Side-chain recognition between a minibinder and thioredoxin domain-containing protein 17

The target is thioredoxin domain-containing protein 17.

Target sequence: MGWEEKPVRGYAEFARTAQQHHGRPIFVLFSGDKDAAGHSWCPDCVTAEPVIRSELHNMPEGSIFIYCQVGDRAYWKDPNNEFRKNLKLTGVPTLLKYGTPQKLVEEECFKNRKY

Starting binder sequence: NNSSSLIMEFKFSDGGTIRADFSNVPEGLKEFKKKLKKRVGEDPASFAIALFLQESSIKSKLGDTEEVRSFFKEMNEYIFEEEKKQ

All structures here are computed, and every effect on binding is a judgement drawn from the predicted interface, not a measurement.

Glutamine in place of Glu82, in the binder's third helix, is predicted to be tolerated, ranking level with the starting design. Neither side chain keeps a steady contact with the target, which may be why the charge matters little. The start remains the reference, the best design so far and the parent of the next variant.

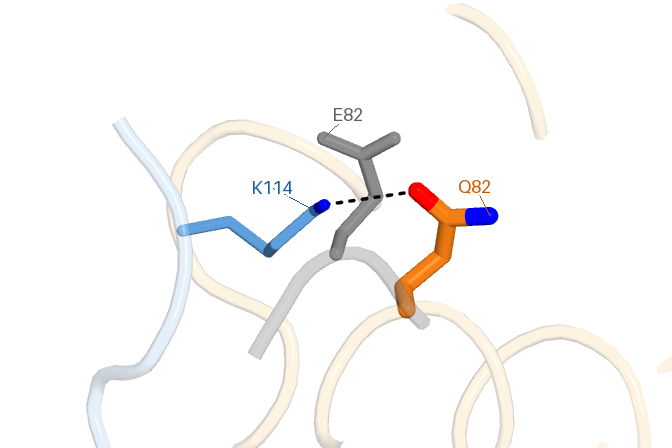
Glutamine in place of binder Glu82 near target Lys114, with the old side chain gray, the new one orange and the target blue. Here and below, any dashes link polar atoms that lie close in one sampled model; the discussion ignores those that don't recur across predictions.

Alanine in place of the binder's Glu55, in the second helix, comes out far behind in the prediction. The glutamate hydrogen-bonds to target Gln102, whereas the variant cannot be placed reliably on the target. A methyl group cannot make that bond, which probably helps to position the helix.

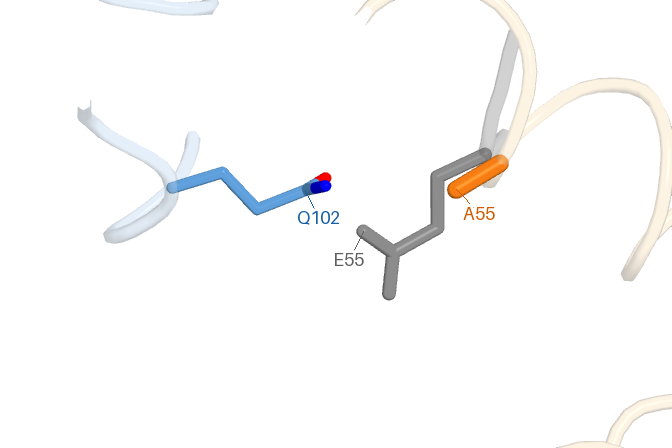
Alanine in place of binder Glu55, overlaid on the reference pose beside target Gln102.

Lysine in place of Leu53, on the same helix, is predicted to be severely damaging. The leucine rests against target Phe27, Glu55, Asn58 and Met59; with lysine, no dependable binding arrangement emerges. The likely cost is burying a charge beside the nonpolar phenylalanine and methionine.

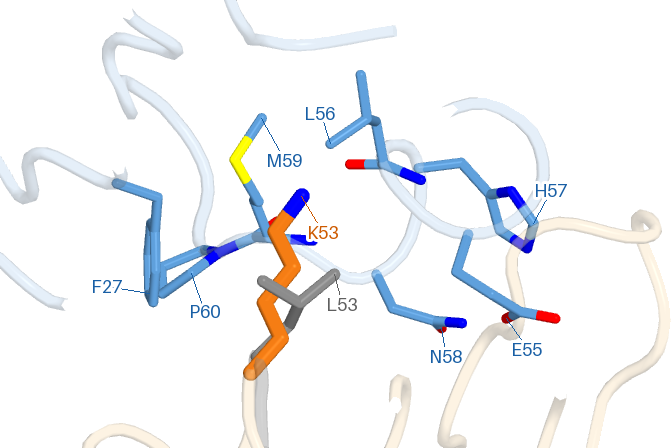
Lysine in place of binder Leu53, overlaid on the reference pose among target Phe27 and residues Glu55 to Pro60.

Histidine in place of Asp43, in the loop before the second helix, comes out ahead in the prediction. The aspartate has no lasting partner, and the histidine only grazes target Asn112 and Arg113. Nearby, however, backbone hydrogen bonds form from binder Glu42 to target Arg113 and from binder Ala45 to target Lys111, while binder Ser46 lets go of target Glu55. The mutation may let the neighboring backbone settle against the target. This variant becomes the reference.

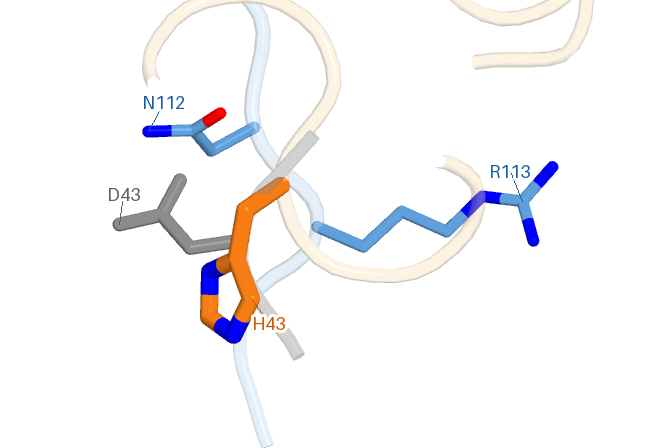
Histidine in place of binder Asp43, with target Asn112 and Arg113.

Lysine in place of Glu42 in the first helix, together with leucine in place of Gln54 in the second, is predicted to be advantageous. Position 42 keeps its backbone bond to target Arg113, and position 54 still leans on target Asn58. Binder Ser13 also gains packing against target Ser54 and Glu55. Neither mutation can be credited alone, and both pass into the new reference.

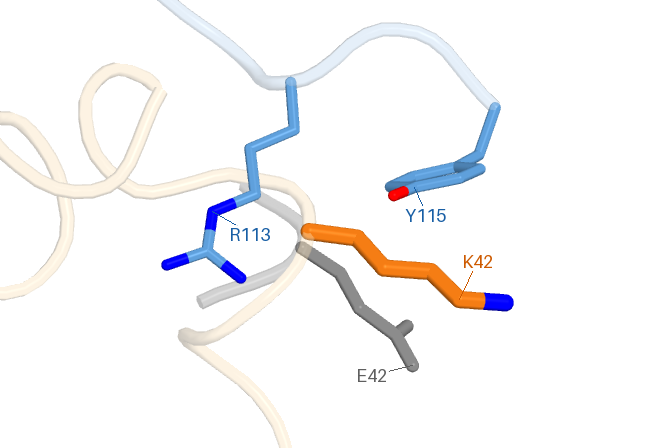
Lysine in place of binder Glu42, with target Arg113 and Tyr115.

With lysine in place of Leu54, the binder comes out behind in the prediction. The lysine retains the packing against target Asn58 and even adds a hydrogen bond to it. Yet binder Lys11 loses its backbone bond to that asparagine, and binder Ser13 loses packing and a backbone bond to target Glu55. The new bond apparently fails to repay these losses, so Leu54 stays.

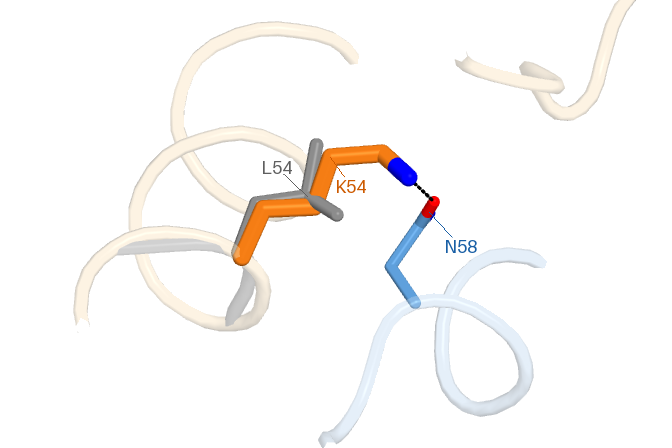
Lysine in place of binder Leu54, with target Asn58.

Glycine in place of Phe12, in the binder's first strand, is predicted to be highly damaging. The phenylalanine only brushes target Glu55, His57 and Asn58, and glycine keeps a faint touch on His57. Next door, binder Ser13 loses its packing against target Ser54 and Glu55 and its backbone bond to the latter, although the helices gain some contacts. The ring plausibly braces the strand in a way that flexible glycine cannot.

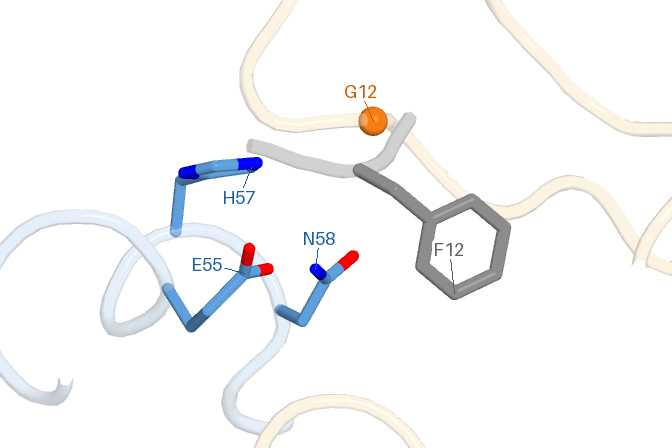
Glycine in place of binder Phe12, with target Glu55, His57 and Asn58.

A variant with histidine in place of both Ile49 and Leu53 falls far behind in the prediction. In the reference, Ile49 fits against target Val51, Ile52, Glu55, Leu104 and Cys109, while Leu53, one helical turn away, covers a patch that includes target Phe27, Leu56 and Met59. The variant's position on the target is uncertain. Polar rings seem ill suited to this largely hydrophobic surface, though the two mutations cannot be judged separately.

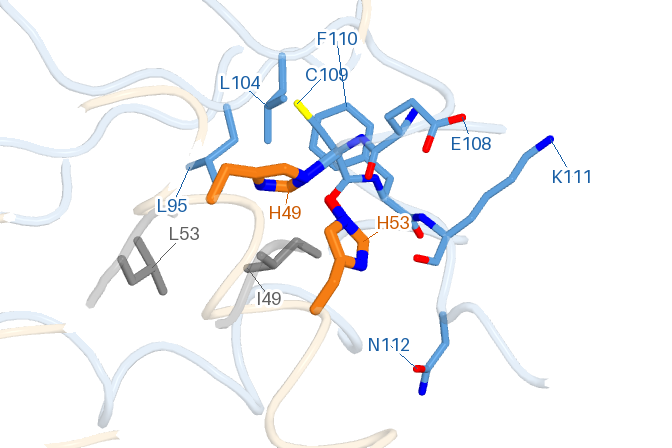
Histidine in place of binder Ile49 and Leu53, with target Leu95, Leu104 and residues Glu108 to Asn112.

Leucine in place of Lys42 makes no appreciable difference to the prediction. The backbone bonds from binder positions 41 and 42 to target Arg113 disappear, as does the packing of binder Ala45 against target Phe110 and Lys111. The contacts do not explain why these losses cost so little. The reference keeps Lys42.

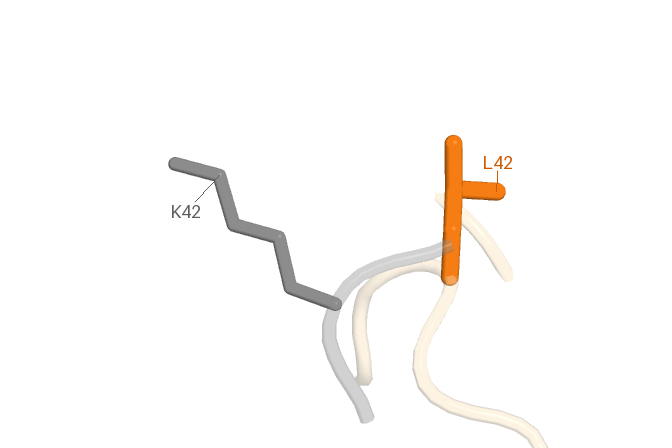
Leucine in place of binder Lys42, with the old binder overlaid on the new pose and no target residue near enough to draw.

Asparagine in place of Lys42, combined with tyrosine in place of Ala50 in the second helix, is predicted to be very damaging. In the reference, Lys42 bonds through its backbone to target Arg113, and Ala50 lightly touches target Glu55 and Asn58. The variant yields no trustworthy complex. Since position 42 accepts leucine, crowding by the bulky tyrosine is the likelier cause, but no variant isolates it.

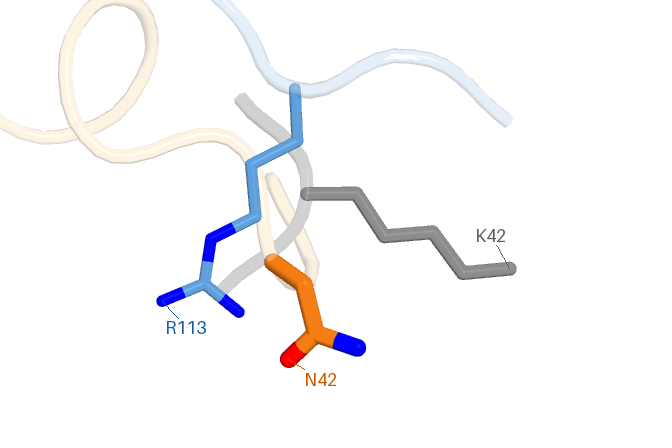
Asparagine in place of binder Lys42, overlaid on the reference pose beside target Arg113.

Methionine in place of Ile49 comes out far behind in the prediction. It still reaches target Ile52, Glu55, Leu104 and Cys109, but misses Val51. Binder Lys11 also loses its backbone bond to target Asn58, and binder Ser13 its packing against target Ser54 and Glu55. Hydrophobicity alone appears insufficient: the site seems to prefer compact, branched isoleucine to a longer, flexible chain.

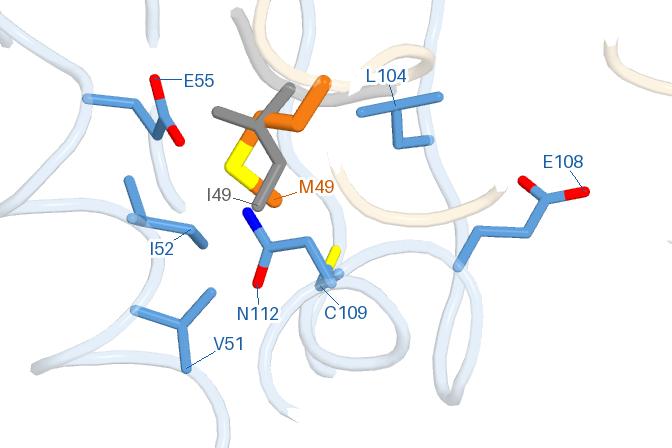
Methionine in place of binder Ile49, with target residues including Val51, Ile52, Glu55, Leu104 and Cys109.

Glutamine in place of His43 is predicted to be tolerated, without gain, and the reference is unchanged. Both side chains merely skim target Asn112. The earlier advantage over aspartate may therefore owe more to removing the acid than to adding a ring.

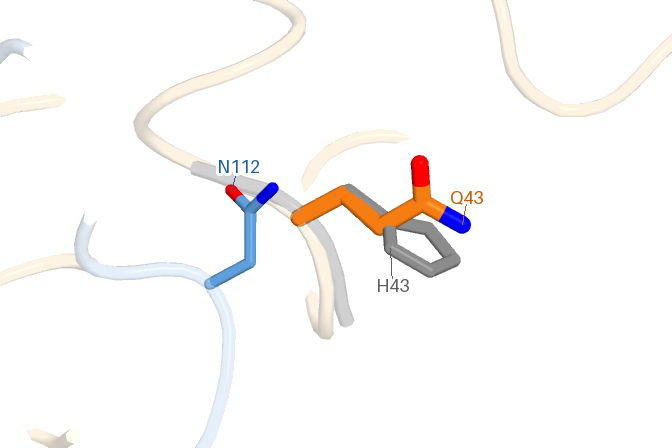
Glutamine in place of binder His43, with target Asn112.

Tyrosine in place of Gln86, at the binder's C-terminus, comes out level in the prediction and is not carried forward. Like glutamine, it lies against target Lys111 and Arg113, but it lacks the hydrogen bond to the backbone of target Asn112. The salt bridge between binder Glu82 and target Arg113 also goes, while binder Lys42 gains packing against that arginine. Contacts in this region appear readily exchanged.

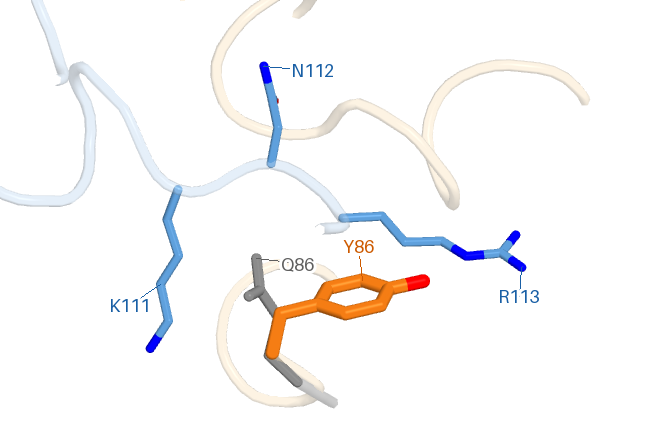
Tyrosine in place of binder Gln86, with target Lys111, Asn112 and Arg113.

Methionine in place of Glu83, in the third helix, is predicted to be advantageous. The glutamate makes only glancing contact with target Glu107, Glu108 and Lys111. Methionine packs against Glu108 and makes a backbone hydrogen bond with Lys111, although binder Gln86 gives up its packing. An uncharged chain probably relieves repulsion from the target's glutamates while offering a better packing surface. This variant becomes the reference.

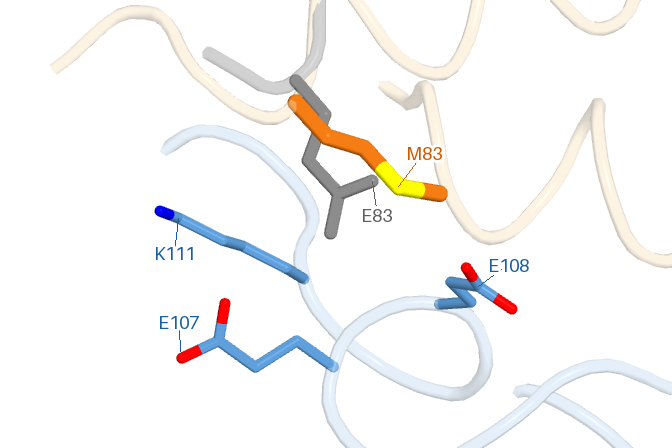
Methionine in place of binder Glu83, with target Glu107, Glu108 and Lys111.

Threonine in place of Ser57, in the second helix, is predicted to be neutral. Either residue only just reaches target Pro60, so the added methyl group seems to find little use. Binder Glu82 loses a backbone bond to target Arg113 at no evident cost, and Ser57 stays.

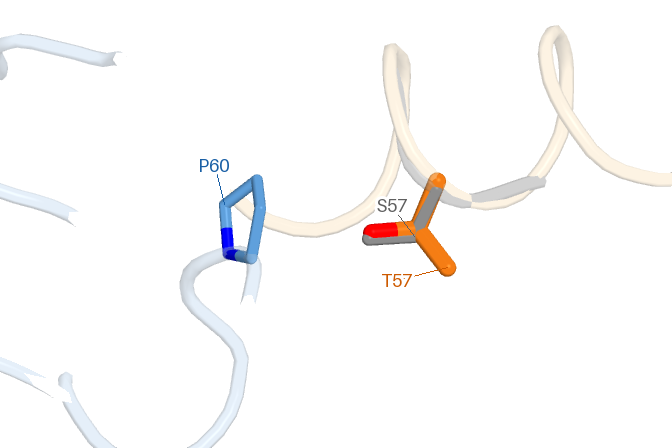
Threonine in place of binder Ser57, with target Pro60.

Asparagine in place of Ser5, paired with threonine in place of Ser57, comes out neither ahead nor behind in the prediction. Position 5, in a loop near the binder's N-terminus, has no steady target contact in either form, and position 57 remains at the fringe of target Pro60. Neither mutation is kept.

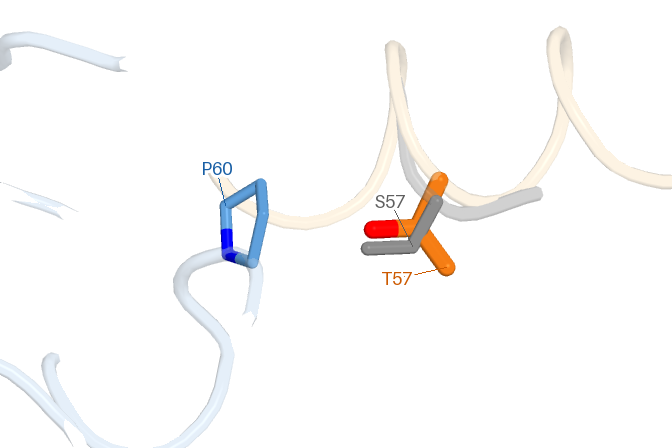
Threonine in place of binder Ser57 in the paired variant, with target Pro60.

The best design overall carries lysine in place of Glu42, histidine in place of Asp43, leucine in place of Gln54 and methionine in place of Glu83. It comes out far ahead of the start in the prediction, and its interface is modelled with confidence.

Final binder sequence: NNSSSLIMEFKFSDGGTIRADFSNVPEGLKEFKKKLKKRVGKHPASFAIALFLLESSIKSKLGDTEEVRSFFKEMNEYIFEEMKKQ

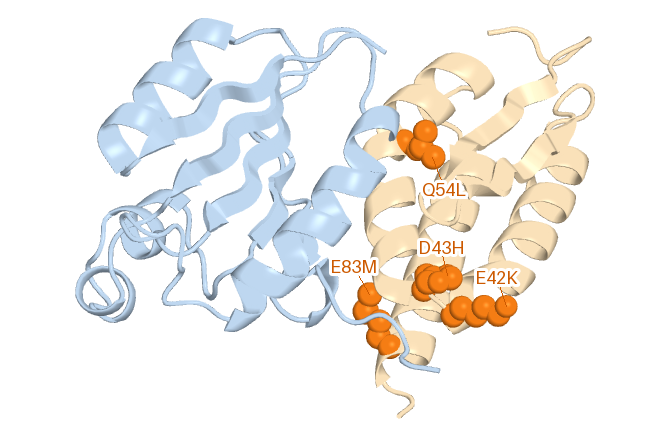
The whole final complex, with the target pale blue, the binder pale orange and the side chains that differ from the start as orange spheres.

Against this target, the predictions favor a hydrophobic face on the binder's second helix. Branched Ile49 meets target Val51, Ile52 and Leu104, and Leu53 meets target Phe27 and Met59. Binder Phe52, never varied, spreads over target Phe27, Leu95, Leu96 and Leu104. Beside this core, the predictions favor keeping binder Glu55 to bond with target Gln102, leucine over lysine at position 54, and probably a small residue at 50.

Around that helix, they favor binder Phe12, which appears to hold Ser13 against the target, a non-acidic residue at 43, and methionine over glutamate at 83, facing target Glu108. Binder positions 5, 57, 82 and 86 tolerate the mutations tried, and 42 accepts leucine. The changes to avoid are charged or polar side chains in the hydrophobic core, methionine at 49, the trimming of binder Phe12 or Glu55 to a minimal residue, and probably added bulk at 50.